Side-chain swaps in a nanobody designed against a Streptomyces toxin

The target was a Streptomyces toxin of the RelE/ParE family, from a type II toxin-antitoxin system. Its sequence, possibly a single domain, was: MTLTPHFTPAARHHLGSLPRPSAMRVLAALTAVAEDPSAPHPDTVNIGTTPGLFRLRVEGQRLACLVRGGELLVLAARAADRR

The starting nanobody was: QVQLQESGGGLVQAGGSLRLSCTTSGRISSNYILSWFRQAPGEEREFVGAIRWSDGKTYYADSVKGRFTISRDNAKNTFYLQMNSLKTEDTAVYYCAARGYINSSSDTGKTYWGQGTQVTVSS

The two are predicted to dock like this:
């Protein structure tokens, strides 16, 4: 089942500040999750005990995301530490 | 808690074959994905392939597609990486891993890792 992506204003603002090629690669990774969240997605890690909550690391960015009710919510985005 | 252990690594000539095993010691939920990763010295860990435990669907990185096959034996709590047509570029430490998929109702957010097994492909 394909998910519908949504961005918080803060996450949208942060992604808009990136160079366009980097922003496109972040969006491509988010689209891949939205198309099939049950696939492996090796650039993600689940967070805590909340079903659907995960972190995506791509293009030096760290995104906190939540899958809920047929939606992929991008809650926050920031530049990642070198970890 | 899931504990994972790889076995079957070794030295093999280019063009040869090798089969890795990953045995789990804990219960594997149907909402888990079991994966193989590899890491060569000085490089980042690279995804190799995975099997979705609920339906057995397999996934492969482009670099290994057509040469590597993942399978499982539910009775033995074991899944395998069959590596054929090996190349020197396949030399790495191979790790198995288990995690719940994103849209699961898993109680854990943790990825479980094995200790790794060395595969060396000589020319």
């Amino acid at each position: 089942m394909t998910l519908t992506p949504h961005f918080t204003p803060a996450a949208r603002h942060h992604l808009g500040s990136l160079p366009r090629p980097s922003a496109m690669r972040v969006l491509a990774a988010l689209t891949a999750v939205a198309e099939d969240p049950s696939a492996p997605h090796p650039d993600t890690v689940n967070i805590g005990t909340t079903p659907g909550l995960f972190r995506l690391r791509v293009e030096g960015q760290r995104l906190a995301c939540l899958v809920r009710g047929g939606e992929l919510l991008v809650l926050a985005a920031r530049a990642a530490d070198r970890r | 808690q899931v504990q994972l252990q790889e076995s079957g690594g070794g030295l093999v000539q280019a063009g040869g074959s090798l089969r890795l095993s990953c045995t789990t010691s804990g219960r594997i939920s149907s909402n888990y994905i079991l994966s193989w990763f590899r890491q060569a010295p000085g490089e980042e860990r690279e995804f190799v392939g995975a099997i979705r435990w609920s339906d057995g669907k397999t996934y492969y990185a482009d670099s290994v597609k057509g040469r590597f096959t993942i399978s499982r034996d539910n009775a033995k709590n074991t899944f395998y990486l069959q590596m054929n047509s090996l190349k020197t570029e396949d030399t790495a430490v191979y790790y198995c891993a288990a995690r719940g998929y994103i849209n699961s109702s898993s109680d854990t957010g943790k990825t479980y890792w094995g200790q790794g097994t060395q595969v060396t492909v000589s020319s």

The site was mostly loop, covering target residues Asp36 to Pro42 and Gly48 to Gly52, with strand residues including Thr44, Asn46, Phe54 and Val67. Every structure and every effect of a swap was computed, not measured. Numbering runs sequentially along each chain, without an antibody scheme. Each mutant was made from and compared with the reference, the best design so far, initially the starting nanobody.

The first mutant changed arginine 52 to threonine, tyrosine 59 to arginine and glycine 109 to leucine, and computed binding fell sharply. In the reference's CDR2 loop, Arg52 formed a salt bridge with target Asp36, and Tyr59 lay against target Ala39 and Pro40. In CDR3, Gly109 shared a backbone hydrogen bond with target Gly48. The mutant could not be placed reliably, and no single swap could be blamed.

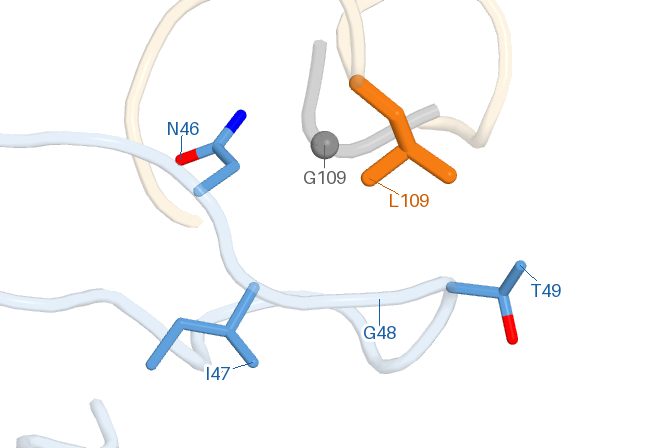
Glycine 109 to leucine, with the old residue gray, the new one orange, and target Asn46, Ile47, Gly48 and Thr49 blue. These views use one predicted model apiece and draw its polar contacts as dashes; a bond that most other predictions lack is treated as absent in the text.

Swapping arginine 99 to histidine was strongly disfavored by the calculation. This CDR3 arginine had hydrogen-bonded to target Thr44 and Asn46 and to the backbone of His41 and Thr44. Histidine is shorter and has fewer donors, so it probably could not span that network. No credible complex emerged.

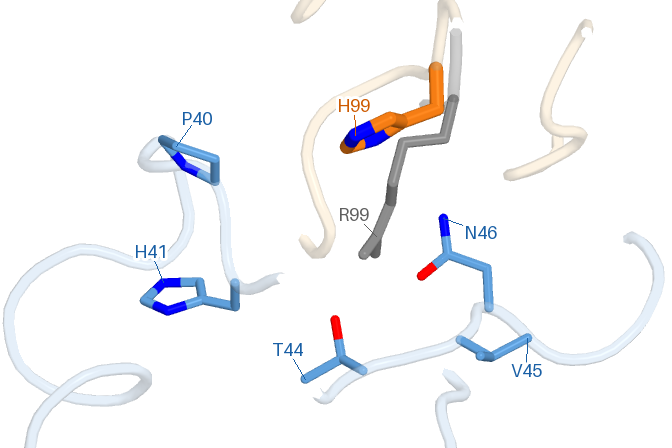
Arginine 99 to histidine, beside target His41, Thr44 and Asn46.

Together, isoleucine 33 to tyrosine, arginine 99 to threonine and tyrosine 101 to glutamine were predicted to destabilize the complex greatly. Ile33 in CDR1 had touched target Ala39 and Pro40, and Tyr101 in CDR3 had touched target Ser38. Losing the arginine's network may have sufficed, but the placement was too uncertain to tell.

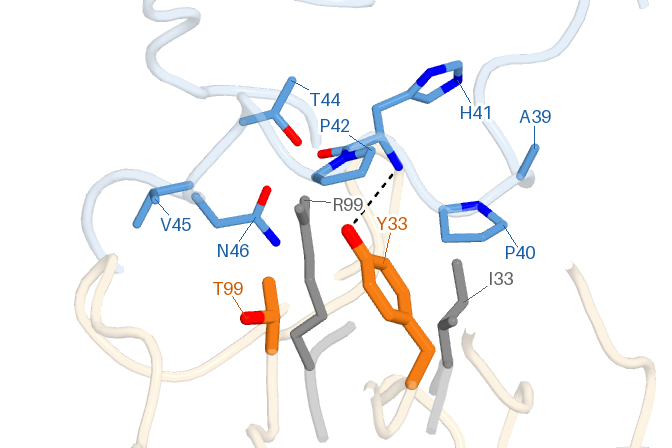
Isoleucine 33 to tyrosine and arginine 99 to threonine, near target Ala39, Pro40, Thr44 and Asn46.

With isoleucine 102 to phenylalanine, serine 104 to tyrosine and threonine 108 to leucine, computed binding dropped steeply. Binder Ile102 had nestled among target Val33, Pro37, His41, Thr44, Phe54 and Val67, while the other two CDR3 residues only grazed the toxin. The added bulk may have crowded the site, though no dependable arrangement was found.

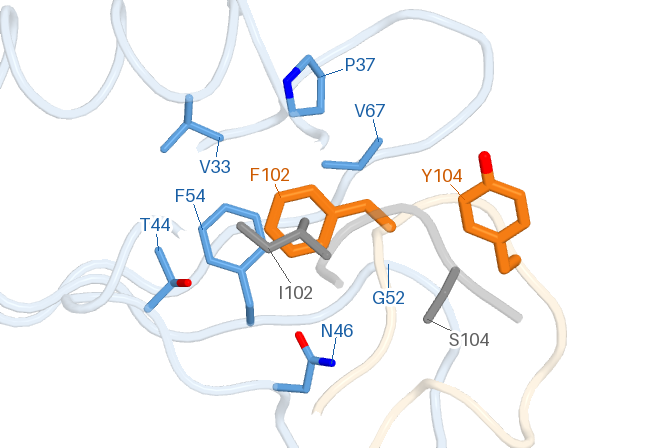
Isoleucine 102 to phenylalanine and serine 104 to tyrosine, with target Pro37, Gly52, Phe54 and Val67.

Arginine 99 to asparagine was disfavored by the calculation. The new residue held no lasting contact with the toxin, and binder Ile33 and Asn103 lost target Ala39 and Pro37, respectively. As with histidine, being polar was apparently insufficient without arginine's reach or charge.

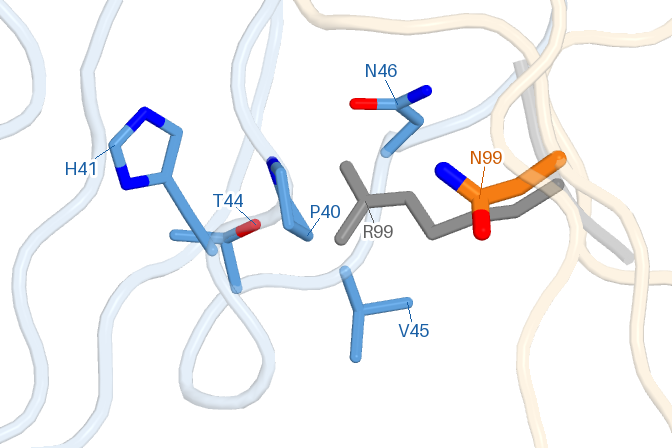
Arginine 99 to asparagine, beside target His41, Thr44 and Asn46.

Changing isoleucine 102 to tyrosine sent computed binding far down and left no convincing fit. Besides filling a largely hydrophobic patch, the isoleucine had made backbone hydrogen bonds with target Pro37 and Gly52. A large ring might not fit while the backbones stay so close.

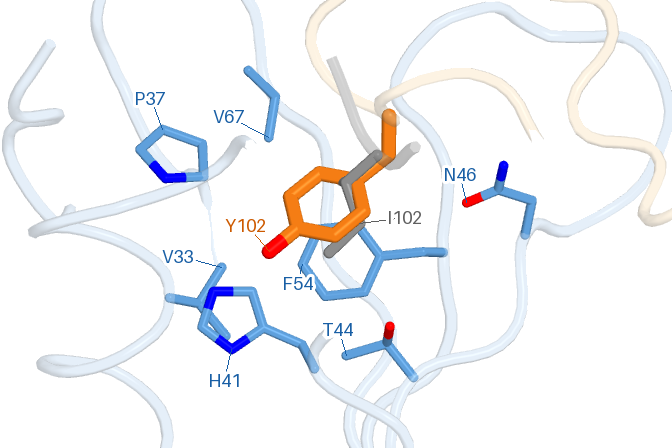
Isoleucine 102 to tyrosine, among target Val33, Pro37, Phe54 and Val67.

A mutant combining alanine 50 to serine, tyrosine 59 to glycine and glycine 100 to alanine was heavily disfavored by the calculation. Binder Ala50 and Tyr59 had both rested on target Pro40, and the backbone of binder Gly100 had hydrogen-bonded to target Asn46. Less nonpolar cover for the proline or a more constrained CDR3 could have been responsible, but no reliable structure distinguished them.

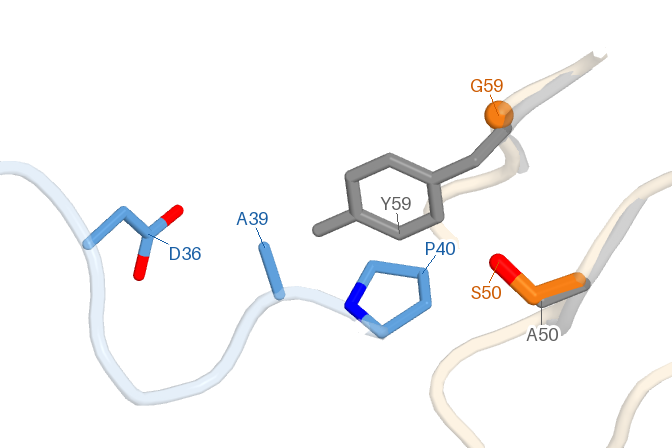
Tyrosine 59 to glycine and alanine 50 to serine, overlaid on the reference pose near target Asp36, Ala39 and Pro40.

Isoleucine 102 to valine lowered computed binding. Valine still touched target Pro37, Thr44 and Phe54, but lost Val33, His41, Val67 and the backbone hydrogen bonds. One carbon shorter, it seemed to underfill a patch that the aromatic rings may have overfilled.

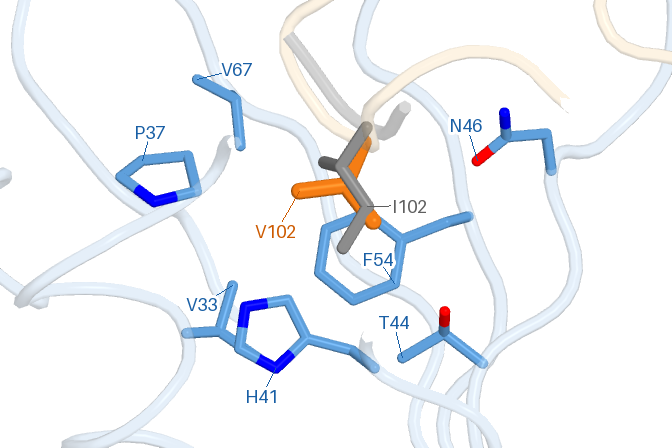
Isoleucine 102 to valine, among target Val33, Pro37, Thr44 and Phe54.

Arginine 52 to tyrosine was predicted to destabilize the complex severely, leaving its geometry unresolved. The arginine had paired with target Asp36 while touching and hydrogen-bonding to target Ser38. A neutral tyrosine cannot form that salt bridge, which suggested that charge mattered here.

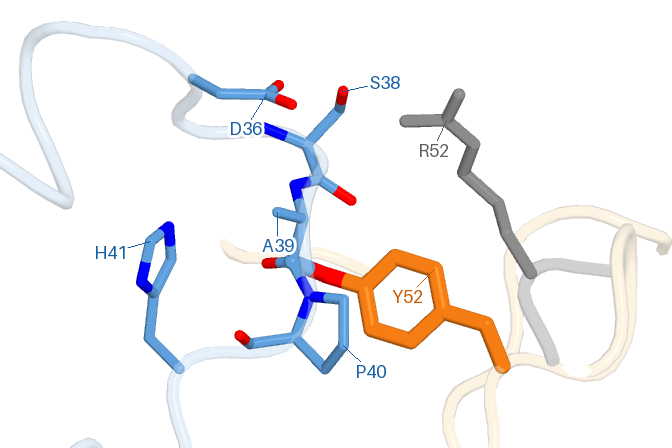
Arginine 52 to tyrosine, beside target Asp36 and Ser38.

When arginine 52 to tyrosine was joined by tyrosine 101 to phenylalanine and isoleucine 102 to proline, computed binding again plunged, with no trustworthy placement. Proline lacks a backbone hydrogen to donate and may have disturbed CDR3's pairing with the toxin, although the swap at binder position 52 had already been very costly alone.

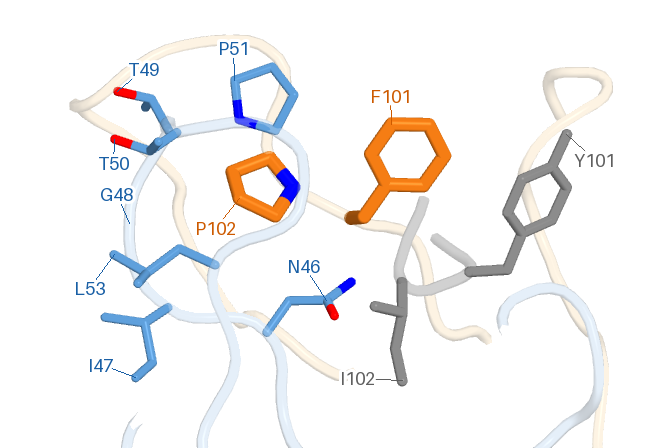
Isoleucine 102 to proline and tyrosine 101 to phenylalanine, overlaid on the reference pose with target Asn46 to Pro51.

Tyrosine 101 to tryptophan was disfavored by the calculation. The larger ring lay against target Ser38, as tyrosine had, while binder Ile33 lost target Ala39. The extra bulk found no new partner and may have nudged the neighboring loop.

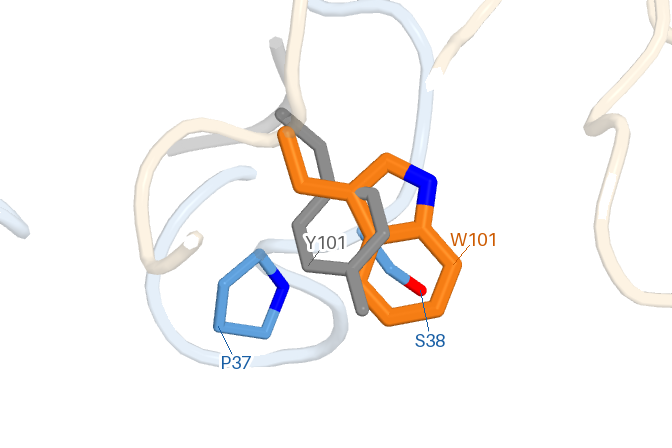
Tyrosine 101 to tryptophan, beside target Pro37 and Ser38.

After serine 106 was swapped to aspartate, computed binding went down. This CDR3 serine had only brushed target Thr49, and aspartate kept no consistent contact. Binder Asp107 and Thr111 gained hydrogen bonds to target Gly52 and Asn46, respectively, but binder Arg99 and Gly100 lost theirs to Asn46, and Arg99 also released the target's Thr44 backbone. The cost therefore appeared to be indirect.

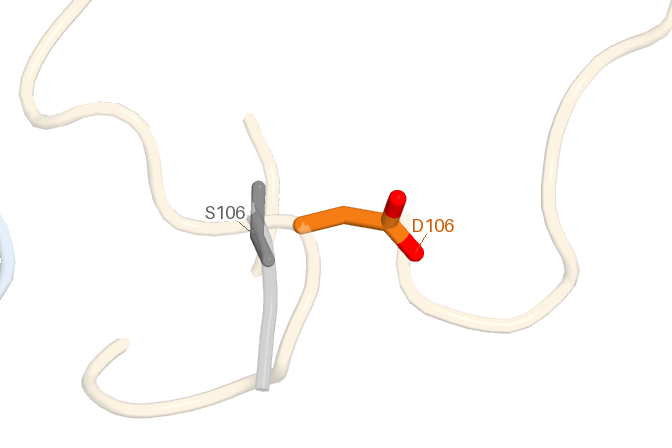
Serine 106 to aspartate, with the reference overlaid on the mutant's pose and no target residue near enough to draw.

Tyrosine 101 to arginine, serine 105 to proline and aspartate 107 to serine were together predicted to stabilize the complex, and this mutant became the reference. Within CDR3, Arg101 kept the contact with target Ser38, Pro105 settled against target Pro51, which serine had only skimmed, and position 107 stayed marginal. Binder Arg99 gained a hydrogen bond to the target's Pro40 backbone, binder Asn103 traded target Val67 for Ser38, and binder Ile102 lost target Val33. Proline may have added nonpolar contact and stiffened the loop, but no swap was tested alone.

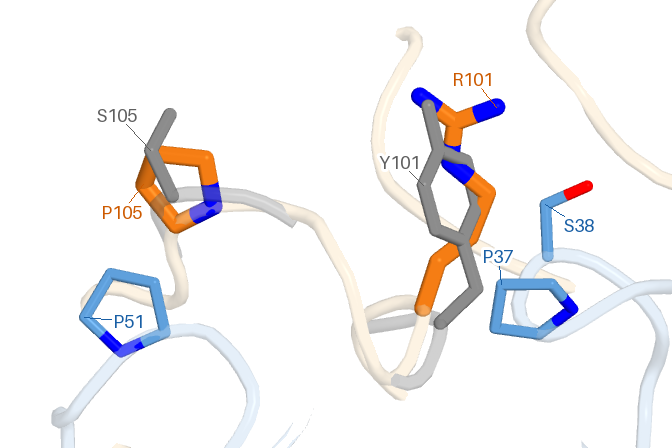
Tyrosine 101 to arginine and serine 105 to proline, with target Pro37, Ser38 and Pro51.

Tyrosine 59 to arginine drove computed binding sharply down, and the complex could not be modelled with confidence. The ring had covered target Ala39 and Pro40, a nonpolar surface probably ill suited to a flexible, charged side chain.

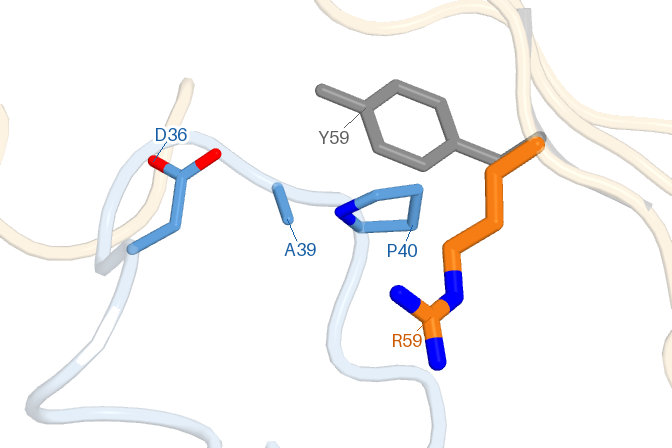
Tyrosine 59 to arginine, overlaid on the reference pose near target Asp36, Ala39 and Pro40.

Asparagine 103 to glutamine was favored by the calculation and was carried into the new reference. This CDR3 position kept target Pro37 and exchanged Ser38 for Val67, plausibly because an extra methylene extended its reach. Binder Arg101 gained a backbone hydrogen bond to target Asn46 and binder Pro105 met target Thr49, although binder Ile102 lost target Thr44.

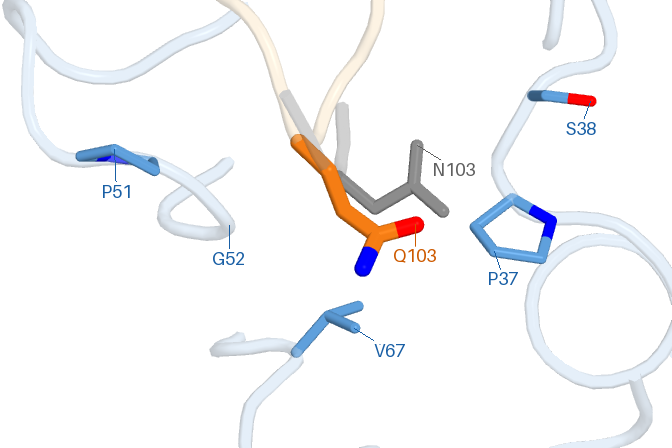
Asparagine 103 to glutamine, near target Pro37, Ser38 and Val67.

Isoleucine 102 to valine, repeated on this reference, was predicted to destabilize the complex greatly and yielded no dependable structure. The isoleucine had been resting on target Gly52 and Phe54, with a backbone hydrogen bond to Gly52. Valine again seemed too small, though the contacts did not explain the larger penalty.

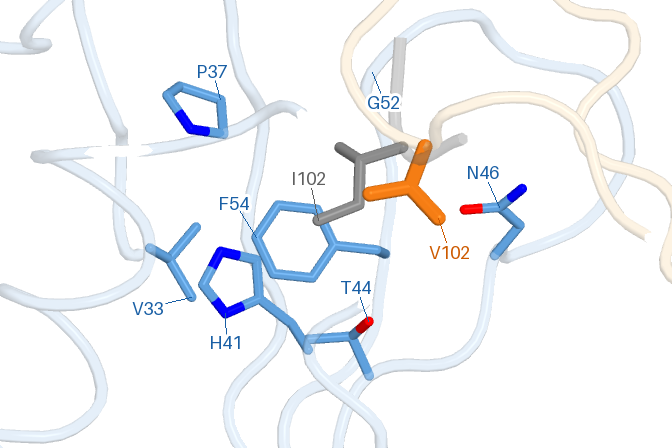
Isoleucine 102 to valine, near target Pro37, Gly52 and Phe54.

Combining isoleucine 33 to leucine, alanine 50 to aspartate and tyrosine 59 to tryptophan cut computed binding drastically. All three original binder residues had touched target Pro40. Burying a charge beside that proline was a plausible cause, but the placement was unreliable and the swaps could not be separated.

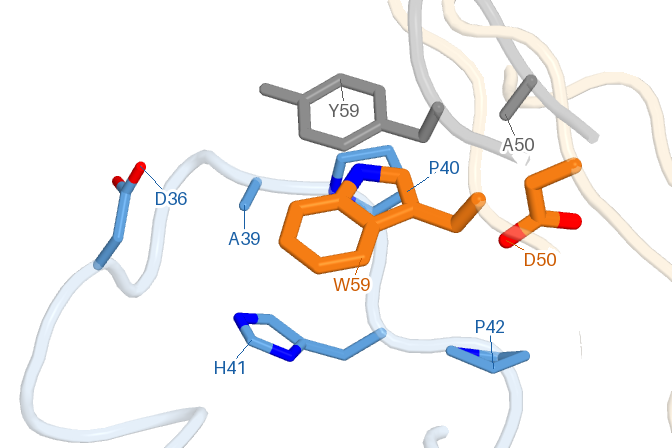
Tyrosine 59 to tryptophan and alanine 50 to aspartate, overlaid on the reference pose near target Ala39, Pro40 and Pro42.

Tyrosine 59 to glycine alone was strongly disfavored by the calculation. Glycine scarcely reached target Pro40, and the nanobody moved on the toxin. Binder Phe37 slid from target Pro42 to Val45, binder Ala50 left target Pro40, and binder Arg99 released the target's His41 backbone. New salt bridges from binder Glu44 to target Arg57 and Arg62 did not compensate, suggesting that the ring had helped hold the interface in register.

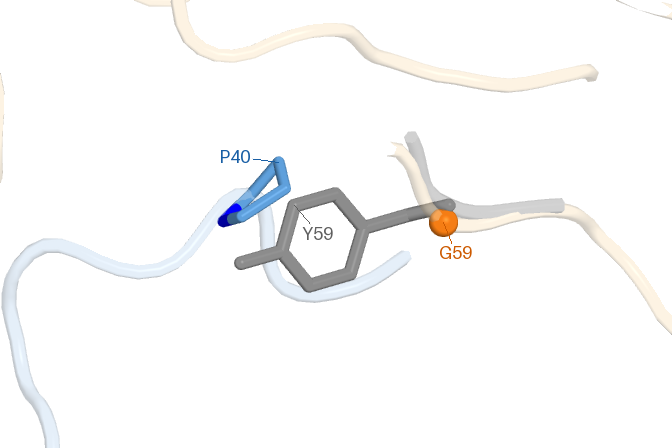
Tyrosine 59 to glycine beside target Pro40, with the reference overlaid on the mutant's pose.

The best design overall carried tyrosine 101 to arginine, asparagine 103 to glutamine, serine 105 to proline and aspartate 107 to serine. Its computed binding was far above that of the starting nanobody, and its interface was confidently predicted. Its sequence was: QVQLQESGGGLVQAGGSLRLSCTTSGRISSNYILSWFRQAPGEEREFVGAIRWSDGKTYYADSVKGRFTISRDNAKNTFYLQMNSLKTEDTAVYYCAARGRIQSPSSTGKTYWGQGTQVTVSS

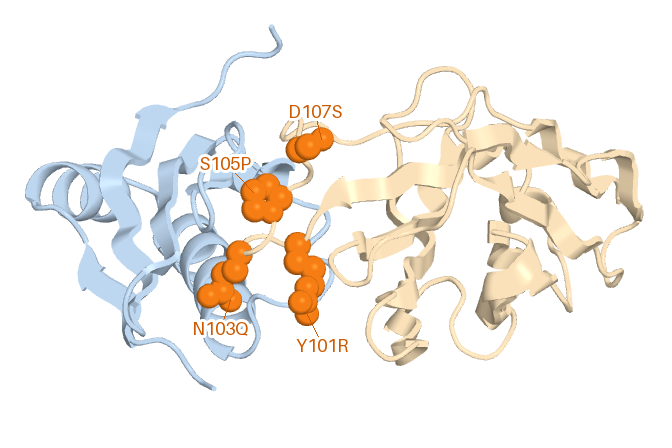
The final complex, with the target pale blue, the binder pale orange and the changed side chains as orange spheres.

For this target, the predictions favored a binder with arginine at 52 to pair with target Asp36, arginine at 99 to reach target His41, Thr44 and Asn46, and isoleucine at 102 against target Phe54. They also favored nonpolar cover for target Ala39, Pro40 and Pro42, supplied by binder Tyr59 along with Ile33, Ala50 and the framework residues Phe37 and Phe47. The gains came in CDR3, from glutamine at 103 and from Arg101, Pro105 and Ser107 as a group. The calculation argued against replacing binder Arg52 or Arg99, enlarging or shrinking Ile102, removing the ring at 59, or placing tryptophan at 101 or aspartate at 106.